Side-chain changes in a minibinder against UPF0122 protein GX253_02225

A leucine near the N terminus, on a helix lined with both hydrophobic and charged residues, was the most distinctive feature of the modelled binding site on UPF0122 protein GX253_02225 from Synergistaceae. All structures and binding effects described here came from computation rather than measurement.

Target sequence: MQDTDPLFQRIRDGRLLDLYGSLITEKQRLACEMVLLGDFSLAEAAESLKVSRQGVHDLITRAREHMENAEKALGLIEKEKKLEEIRRMLDEARDRLPEDFYKNMKKLLEA

Starting minibinder, 70 residues: SKEGQKALEALVKQFKRAVRTMKKNGATVEEVRAEKDRMIALIRSVDAPSEKIDQAIELVEGHFERFKRQ

Predicted complex (target, then binder):
Amino acid sequence: MQDTDPLFQRIRDGRLLDLYGSLITEKQRLACEMVLLGDFSLAEAAESLKVSRQGVHDLITRAREHMENAEKALGLIEKEKKLEEIRRMLDEARDRLPEDFYKNMKKLLEA
Amino acid sequence: SKEGQKALEALVKQFKRAVRTMKKNGATVEEVRAEKDRMIALIRSVDAPSEKIDQAIELVEGHFERFKRQ
């Protein structure tokens, strides 16, 4: 399954944190950033956060569940993916488009 | 390929370790940016699908942006 791909999983974790990091506690966010996005072991994160290694694991597990539930409800990652694809298609067609149409579409996609 | 994918994963991990060491040593944002640019160049040289190369680059750039916010 694509979800077992380490690069894909790391990309998703980063996007979840960027979009939904304000919906989890600061300690949960720090645990995810250290372990999922950084090169911290559970032991190193536990020392930094002053919790047990199991505590770090629990912080990450609950944070991921909360952010994934938010994505299930809001779909912001899916919307970003669609916008990225539209930008790619627009850029591929640039030579076949009037310049002002291209520029206007690019402005709308950046807003 | 499996070899290309593993090389990309290793390079991303190498960048994360470098940033952590550089931060501990007081590196400036510009010094870390230079390391990011060097790492991205290495990533682009890996024989791997463009999708995987783009993913690795996104991870490296994302890590740099998080470093700047700290």
């Amino acid at each position: 399954m694509q979800d077992t791909d380490p690069l894909f999983q790391r990309i998703r974790d980063g996007r979840l944190l960027d979009l939904y990091g304000s919906l989890i506690t600061e300690k949960q966010r720090l645990a995810c950033e250290m372990v999922l996005l950084g090169d911290f072991s559970l032991a190193e994160a536990a020392e930094s956060l002053k919790v047990s290694r199991q505590g770090v694991h629990d912080l990450i597990t609950r944070a991921r569940e909360h952010m994934e539930n938010a994505e299930k409800a809001l779909g912001l990652i899916e919307k970003e993916k669609k916008l990225e694809e539209i930008r790619r298609m627009l850029d591929e067609a640039r030579d076949r488009l009037p310049e002002d149409f291209y520029k206007n579409m690019k402005k709308l996609l950046e807003a | 390929s499996k070899e290309g994918q593993k090389a990309l994963e290793a390079l991303v991990k190498q960048f994360k370790r470098a940033v952590r060491t550089m931060k501990k040593n007081g590196a400036t944002v510009e010094e870390v940016r230079a390391e990011k640019d060097r790492m991205i160049a290495l990533i682009r040289s890996v024989d791997a699908p463009s999708e995987k190369i783009d993913q690795a680059i996104e991870l490296v750039e994302g890590h740099f942006e998080r470093f700047k916010r700290q």

That leucine, target L7, lay against binder L8 and E9 on helix 1 and L59 on helix 3. Around it, the binder formed salt bridges with target D5, R15, D18, D39 and E44. Each mutant was made from, and compared with, the best binder so far, called the parent sequence.

The first mutant combined K52I, Q55Y, R66K and R69P on helix 3. K52 had paired with target D5, Q55 had touched target I11, and R66 had engaged target G14, D18 and L37, while R69 had no steady partner. Predicted binding was much weaker. No reliable pose emerged, and either lost contacts or distortion of the helix by proline could have been responsible.

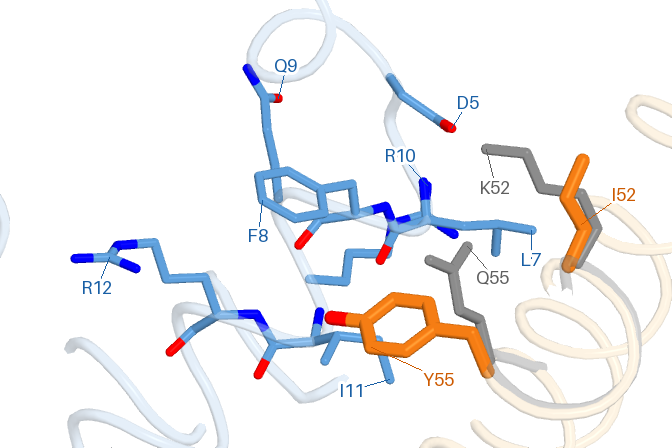
Q55Y and K52I overlaid on the parent pose near target D5, L7 and I11, with old side chains gray, new ones orange and target residues blue. Each close-up shows one of several predicted models, with close polar atoms joined by dashes; the discussion ignores those that don't recur across predictions.

R17G and R66I removed arginines that had formed salt bridges with target D39 and D18, respectively. The pair was expected to reduce affinity sharply, and the binder could not be placed with confidence. Neither replacement can complement an acidic residue, and glycine may also have loosened helix 1.

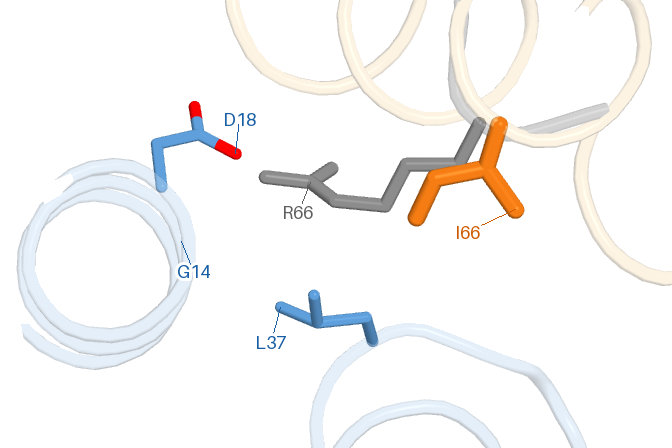
R66I overlaid on the parent pose beside target G14, D18 and L37.

R17K and K52L altered the binder's salt-bridge partners for target D39 and D5. This was computed to be highly unfavorable, with no dependable pose. Leucine cannot pair with aspartate, and lysine lacks arginine's reach despite sharing its charge, so either change might have contributed.

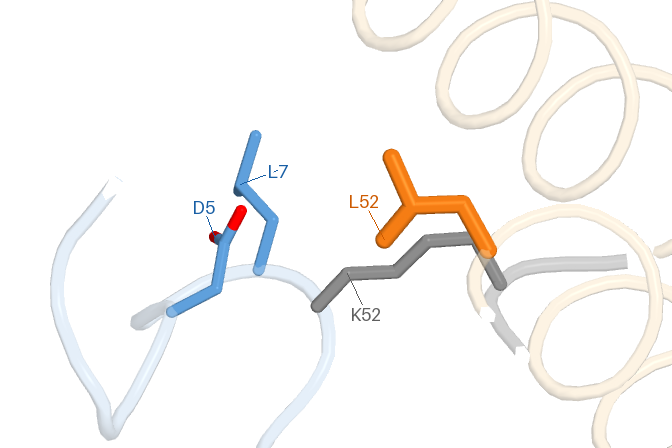
K52L beside target D5 and L7.

Q5F, K16L, R66Q and R69S came together. Q5 had hydrogen-bonded to target D5, K16 to the backbone of target L37, and R66 to that of target G14, whereas R69 had been free. The set was predicted to be very harmful. Its pose was uncertain, plausibly because polar contacts were disturbed on both helices at once.

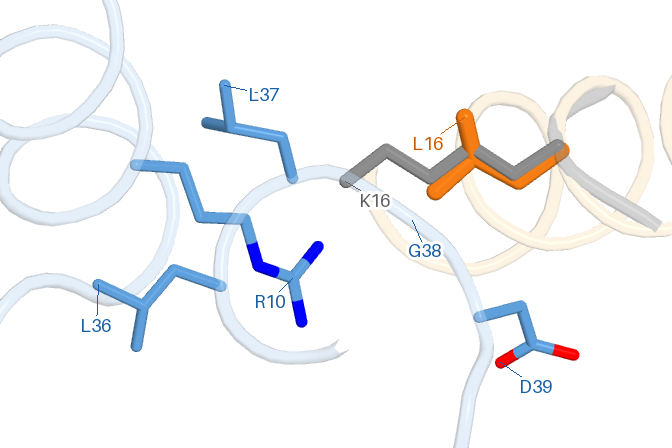
K16L overlaid on the parent pose near target R10, L37 and G38.

H63Y enlarged a helix 3 residue that had grazed target L37 and G38, while R66L replaced the arginine lying against target L37 and D18. Predicted binding was far weaker, and no clear pose was found. Leucine may have been a poor substitute for arginine, or tyrosine may have crowded the target.

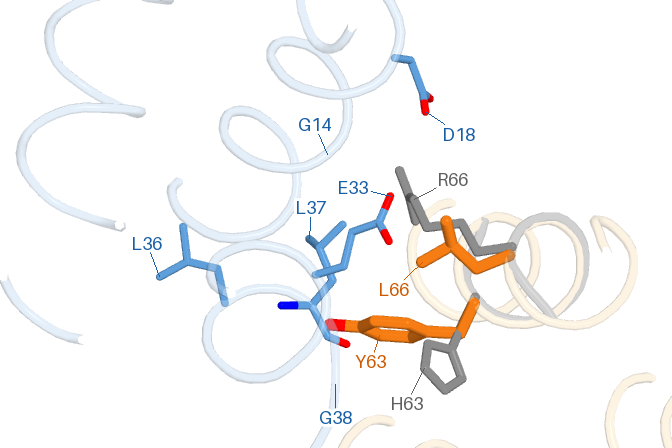
R66L and H63Y overlaid on the parent pose near target D18, L37 and G38.

K6E, A18K, L42A and E51K changed positions across all three helices, none in steady contact with the target. They were predicted to be harmless but no improvement, so the parent sequence was kept. The new residues also stayed out of contact. Binder R20 and R66 lost their hydrogen bonds to the target backbone at D39 and G14, suggesting that these bonds were dispensable.

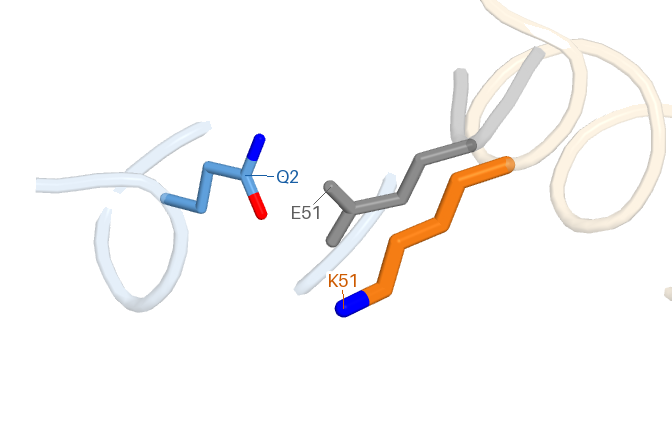
E51K beside target Q2.

Another mutant carried E9L, K13E, R20S and E58L. E9 had rested on target P6 and L7, and K13, R20 and E58 had paired with target D39, E44 and R15, respectively. The combination was expected to hurt badly. It gave no trustworthy pose, probably because it removed complementary charges and put an acid near target D39.

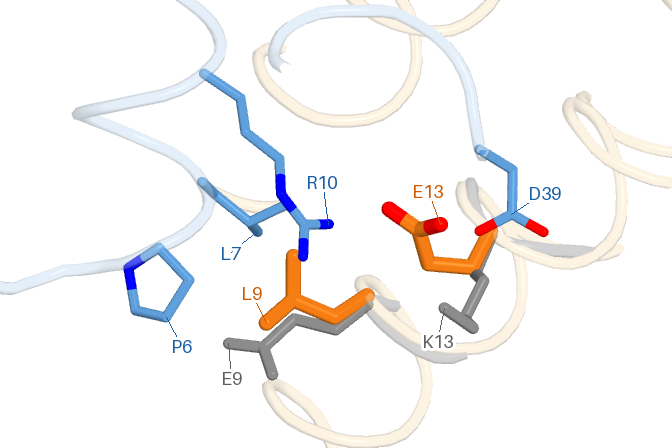
E9L and K13E overlaid on the parent pose near target P6, L7 and D39.

On helix 1, E9P replaced the glutamate against target P6 and L7, and R20A truncated the arginine that reached target D39, F40 and E44. A large loss of affinity was predicted. The pose was unresolved, leaving a proline-bent helix and the missing arginine contacts as possible causes.

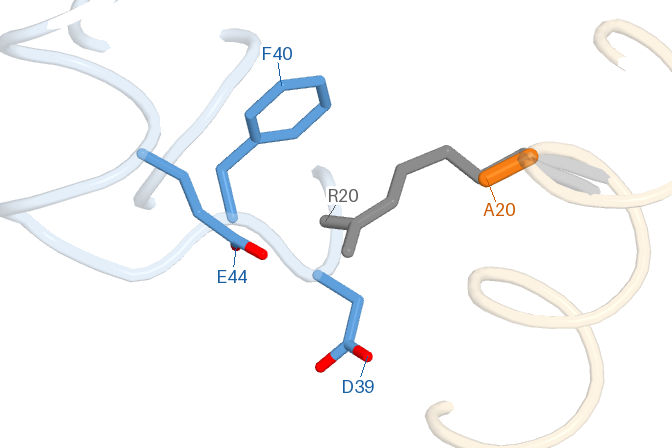
R20A overlaid on the parent pose beside target D39, F40 and E44.

T21S, P49A, Q55D and H63A followed. T21 in helix 1 and P49 in a loop had no regular partners, Q55 had leaned on target I11, and H63 had brushed target L37 and G38. Predicted binding was weaker, without a reliable pose. A short, charged aspartate may have suited the hydrophobic target I11 poorly, although that change was not isolated.

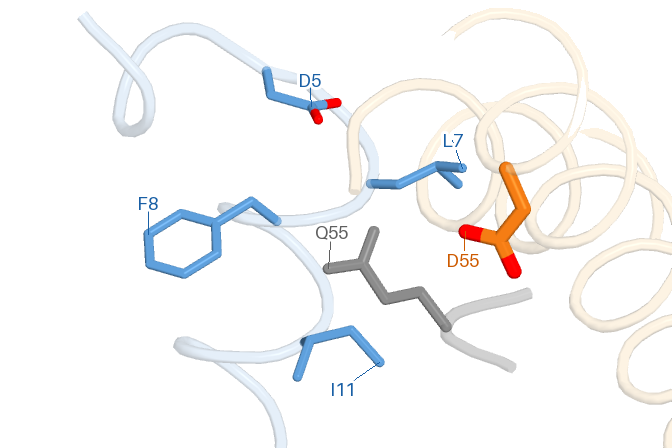
Q55D overlaid on the parent pose near target L7, F8 and I11.

E9V and K13Q neutralized two helix 1 residues. E9 had touched target P6 and L7 near the like-charged D5, and K13 had paired with target D39. Predicted binding was essentially unchanged, and the parent sequence stood. V9 still touched target L7, Q13 lost contact, and the bonds from binder R20 and R66 to the target backbone disappeared. R20 gained a salt bridge with target D39, perhaps compensating for the lysine.

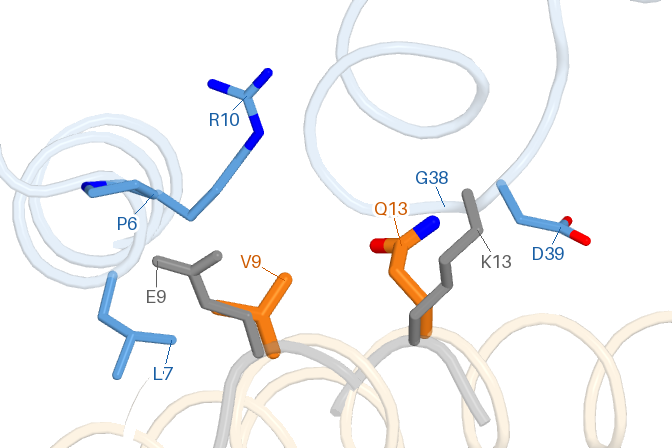
E9V and K13Q near target P6, L7 and D39.

R17K and R66Y exchanged the arginines facing target D39 and D18 for a lysine and an aromatic ring. The result was computed to be strongly unfavorable, and the binder had no well-defined placement. The reach or hydrogen bonding of arginine may have mattered at one or both positions.

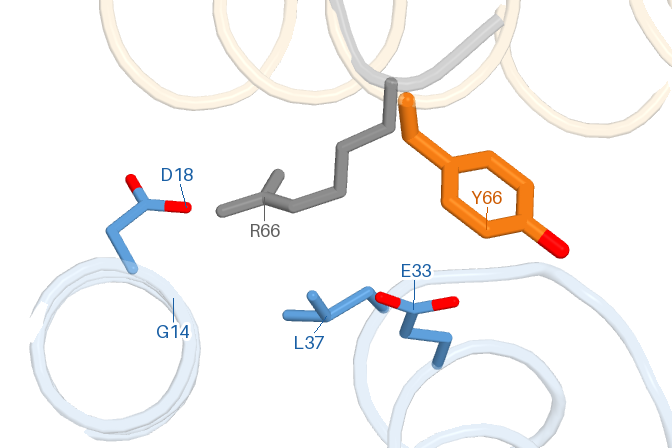
R66Y overlaid on the parent pose near target G14, D18 and L37.

On helix 3, I53K changed a residue with no steady target contact, and H63A shortened the histidine that skimmed target L37 and G38. The pair was expected to enhance affinity, and this mutant became the parent sequence. Neither new residue engaged the target, but binder R66 left target G14 and D18 to hydrogen-bond with the backbone of target L37. Alanine may have made room for this shift, though H63A had also appeared in an unfavorable mutant, and the contacts did not clearly explain the gain.

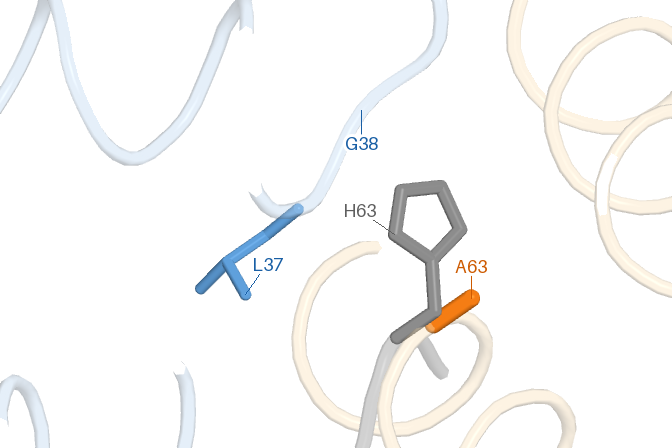
H63A beside target L37 and G38.

E51I and E58R removed two acids from helix 3. In the new parent sequence, E51 had touched target M1, and E58 had lain on target I11 while pairing with target R15. These changes were predicted to be severely harmful. No dependable pose remained, and repulsion between binder R58 and target R15 was a plausible cause.

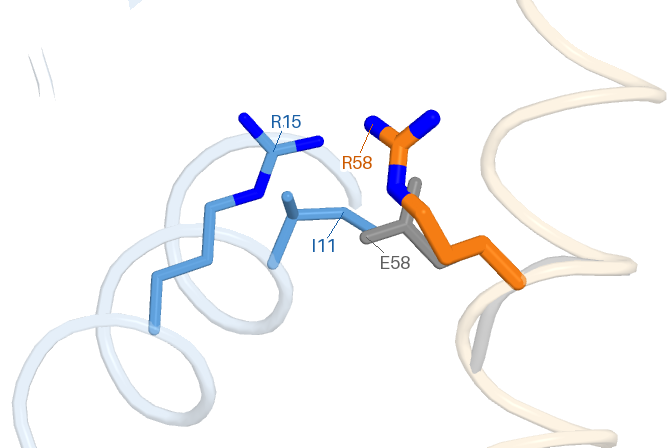
E58R overlaid on the parent pose beside target I11 and R15.

A7R, K16P, Q55Y and A63R were introduced together. Neither alanine had a steady partner, K16 had engaged target L37 and G38, and Q55 had touched target L7 and I11. The set was computed to be roughly neutral and was not carried forward. Y55 added contact with target F8, while P16 kept only target G38 and the new arginines stayed free. Target L7 gained binder V12 but lost binder L8, E9 and L59, so gains and losses may have cancelled.

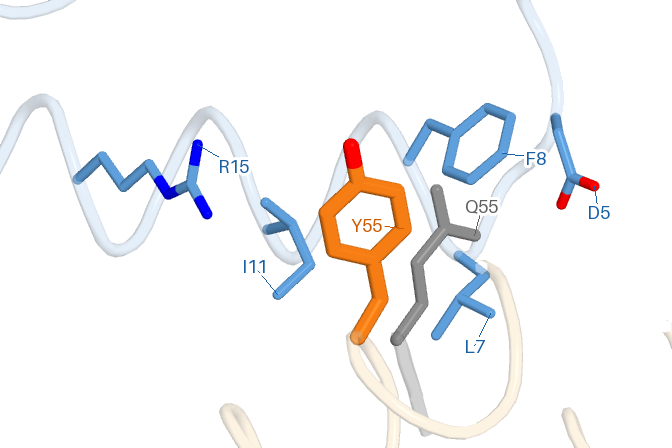
Q55Y near target L7, F8 and I11.

R17Y, E51F, E58M and R66S replaced charged residues that had contacted target D39, M1, R15 and L37, respectively. Affinity was expected to fall steeply, and the pose became uncertain. The larger hydrophobic surface apparently could not make up for the lost salt bridges and hydrogen bonding.

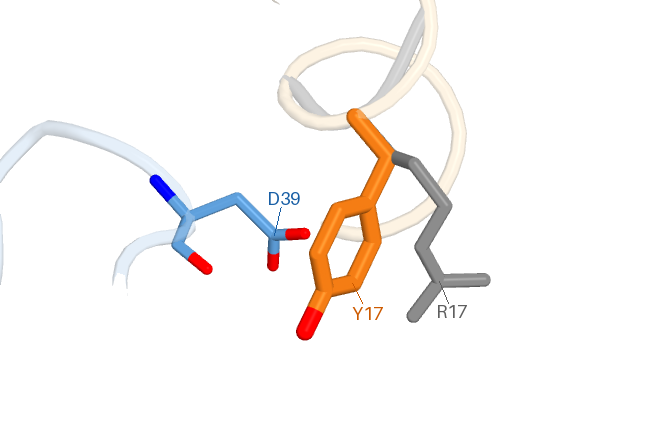
R17Y overlaid on the parent pose beside target D39.

K6E and G62D placed acids in helices 1 and 3, where neither old residue had steadily touched the target. They were predicted to be helpful, and both entered the parent sequence. E6 remained free, and D62 sat near the like-charged target D18. However, binder R66 returned from the backbone of target L37 to target G14 and D18, and binder R69 also paired with D18. Aspartate may have oriented these arginines or steadied the helix relative to glycine, but its effect was not separated from that of K6E.

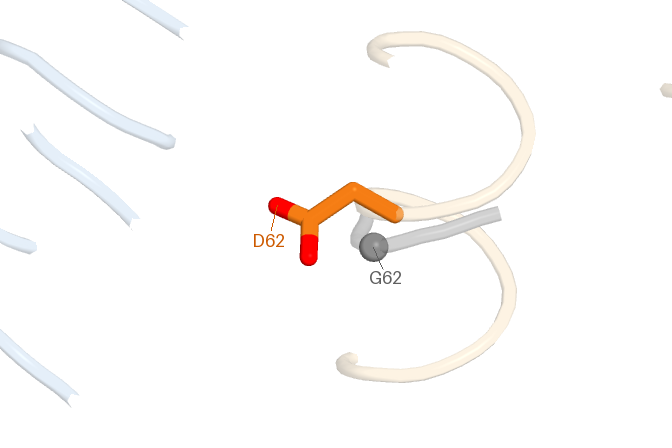
G62D, with no target residue close enough to be drawn.

A56W and L59F brought aromatic rings to helix 3, where A56 had only just reached target L7 and L59 had nestled against target L7, R10 and I11. Predicted binding was much weaker. No convincing pose was obtained, suggesting that this patch lacked room for one or both rings.

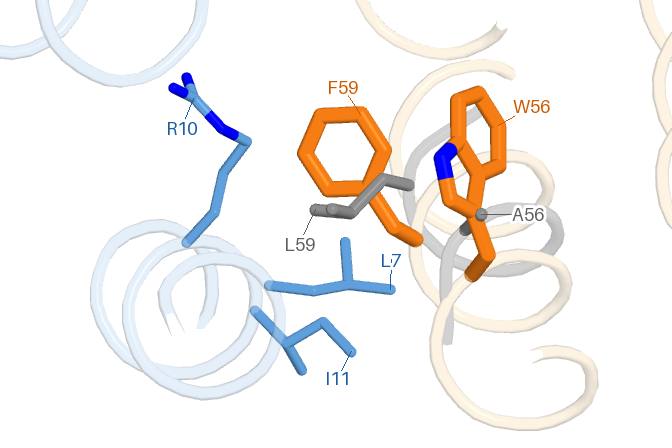
L59F and A56W near target L7, R10 and I11.

K52R and E58D preserved the charges of residues paired with target D5 and R15, respectively. The pair was expected to hurt. R52 retained its salt bridge and touched target M1, whereas D58 lost target R15 and scarcely reached target I11, on which the glutamate had rested. The shorter acid was therefore the likelier cause.

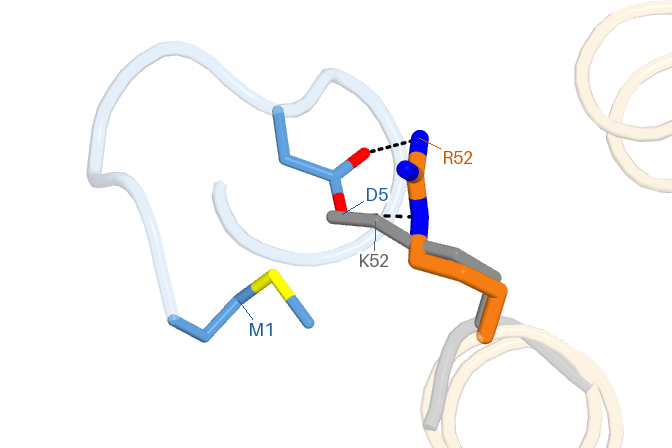
K52R beside target M1 and D5.

K16R, A18R, L42K and Q55Y spanned all three helices. K16 had hydrogen-bonded to the backbone of target L36 and L37, Q55 had lain against target L7 and I11, and A18 and L42 had no steady partners. This mutant was computed to be favorable and became the parent sequence. R16 kept the backbone bonds and added a salt bridge with target D39, despite lying near target R10. Y55 spread over target D5, L7, F8 and I11 and hydrogen-bonded to target Q2. Binder R17 and R20 gained bonds to the target backbone at D39 and G38. Since R18 and K42 remained out of contact, R16 and Y55 were the likelier contributors, though neither was tested alone.

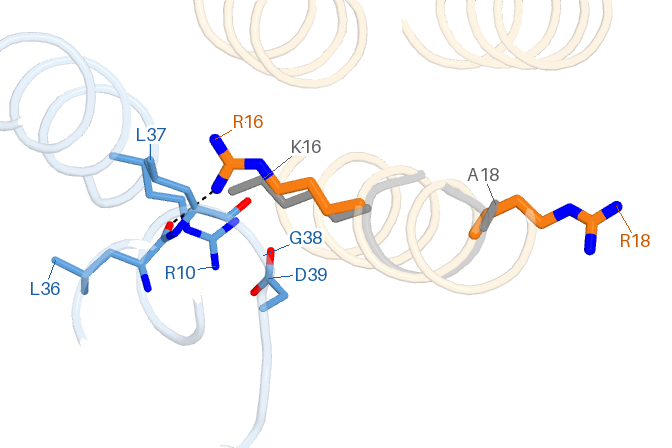
K16R and A18R near target R10, L36, L37 and D39.

That mutant was the best overall, with far stronger predicted binding than the starting design and a confidently modelled interface. It carried K6E, K16R, A18R, L42K, I53K, Q55Y, G62D and H63A.

Final sequence: SKEGQEALEALVKQFRRRVRTMKKNGATVEEVRAEKDRMIAKIRSVDAPSEKKDYAIELVEDAFERFKRQ

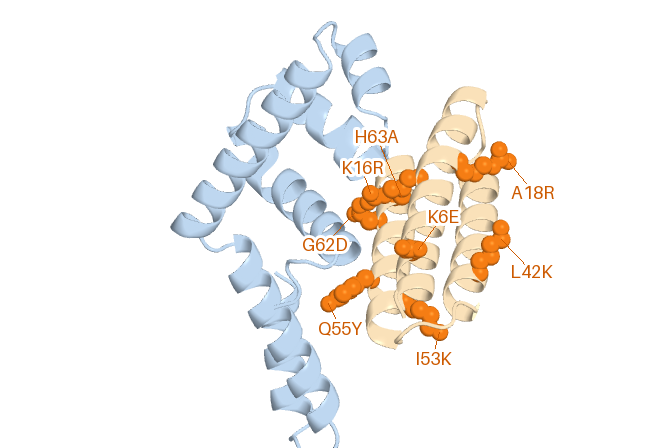
The final complex, with the target pale blue, the binder pale orange and side chains that differ from the start as orange spheres.

Taken together, the predictions favored a closely fitted hydrophobic center surrounded by long, complementary charged side chains. Binder L8 and L59 covered target L7, and a tyrosine at 55 extended the packing across target F8 and I11, although it accompanied an improvement in only one of its three mutants. On helix 1, arginines at 16, 17 and 20 suited the target backbone from L36 to D39 and the acids D39 and E44. On helix 3, the favored arrangement was a basic residue at 52 for target D5, glutamate at 58 for target R15, and arginines at 66 and 69 for target D18, with binder D62 and A63 nearby.

The predictions tolerated valine at binder position 9 with glutamine at 13, as well as several changes away from the interface. They disfavored every mutant that replaced binder R17, R20, K52, E58 or R66, even with the charge preserved, although these changes always came with others. With that caution, the models argued against stripping those charges, shortening or reversing the acid at 58, and placing bulky rings at 56 and 59 together.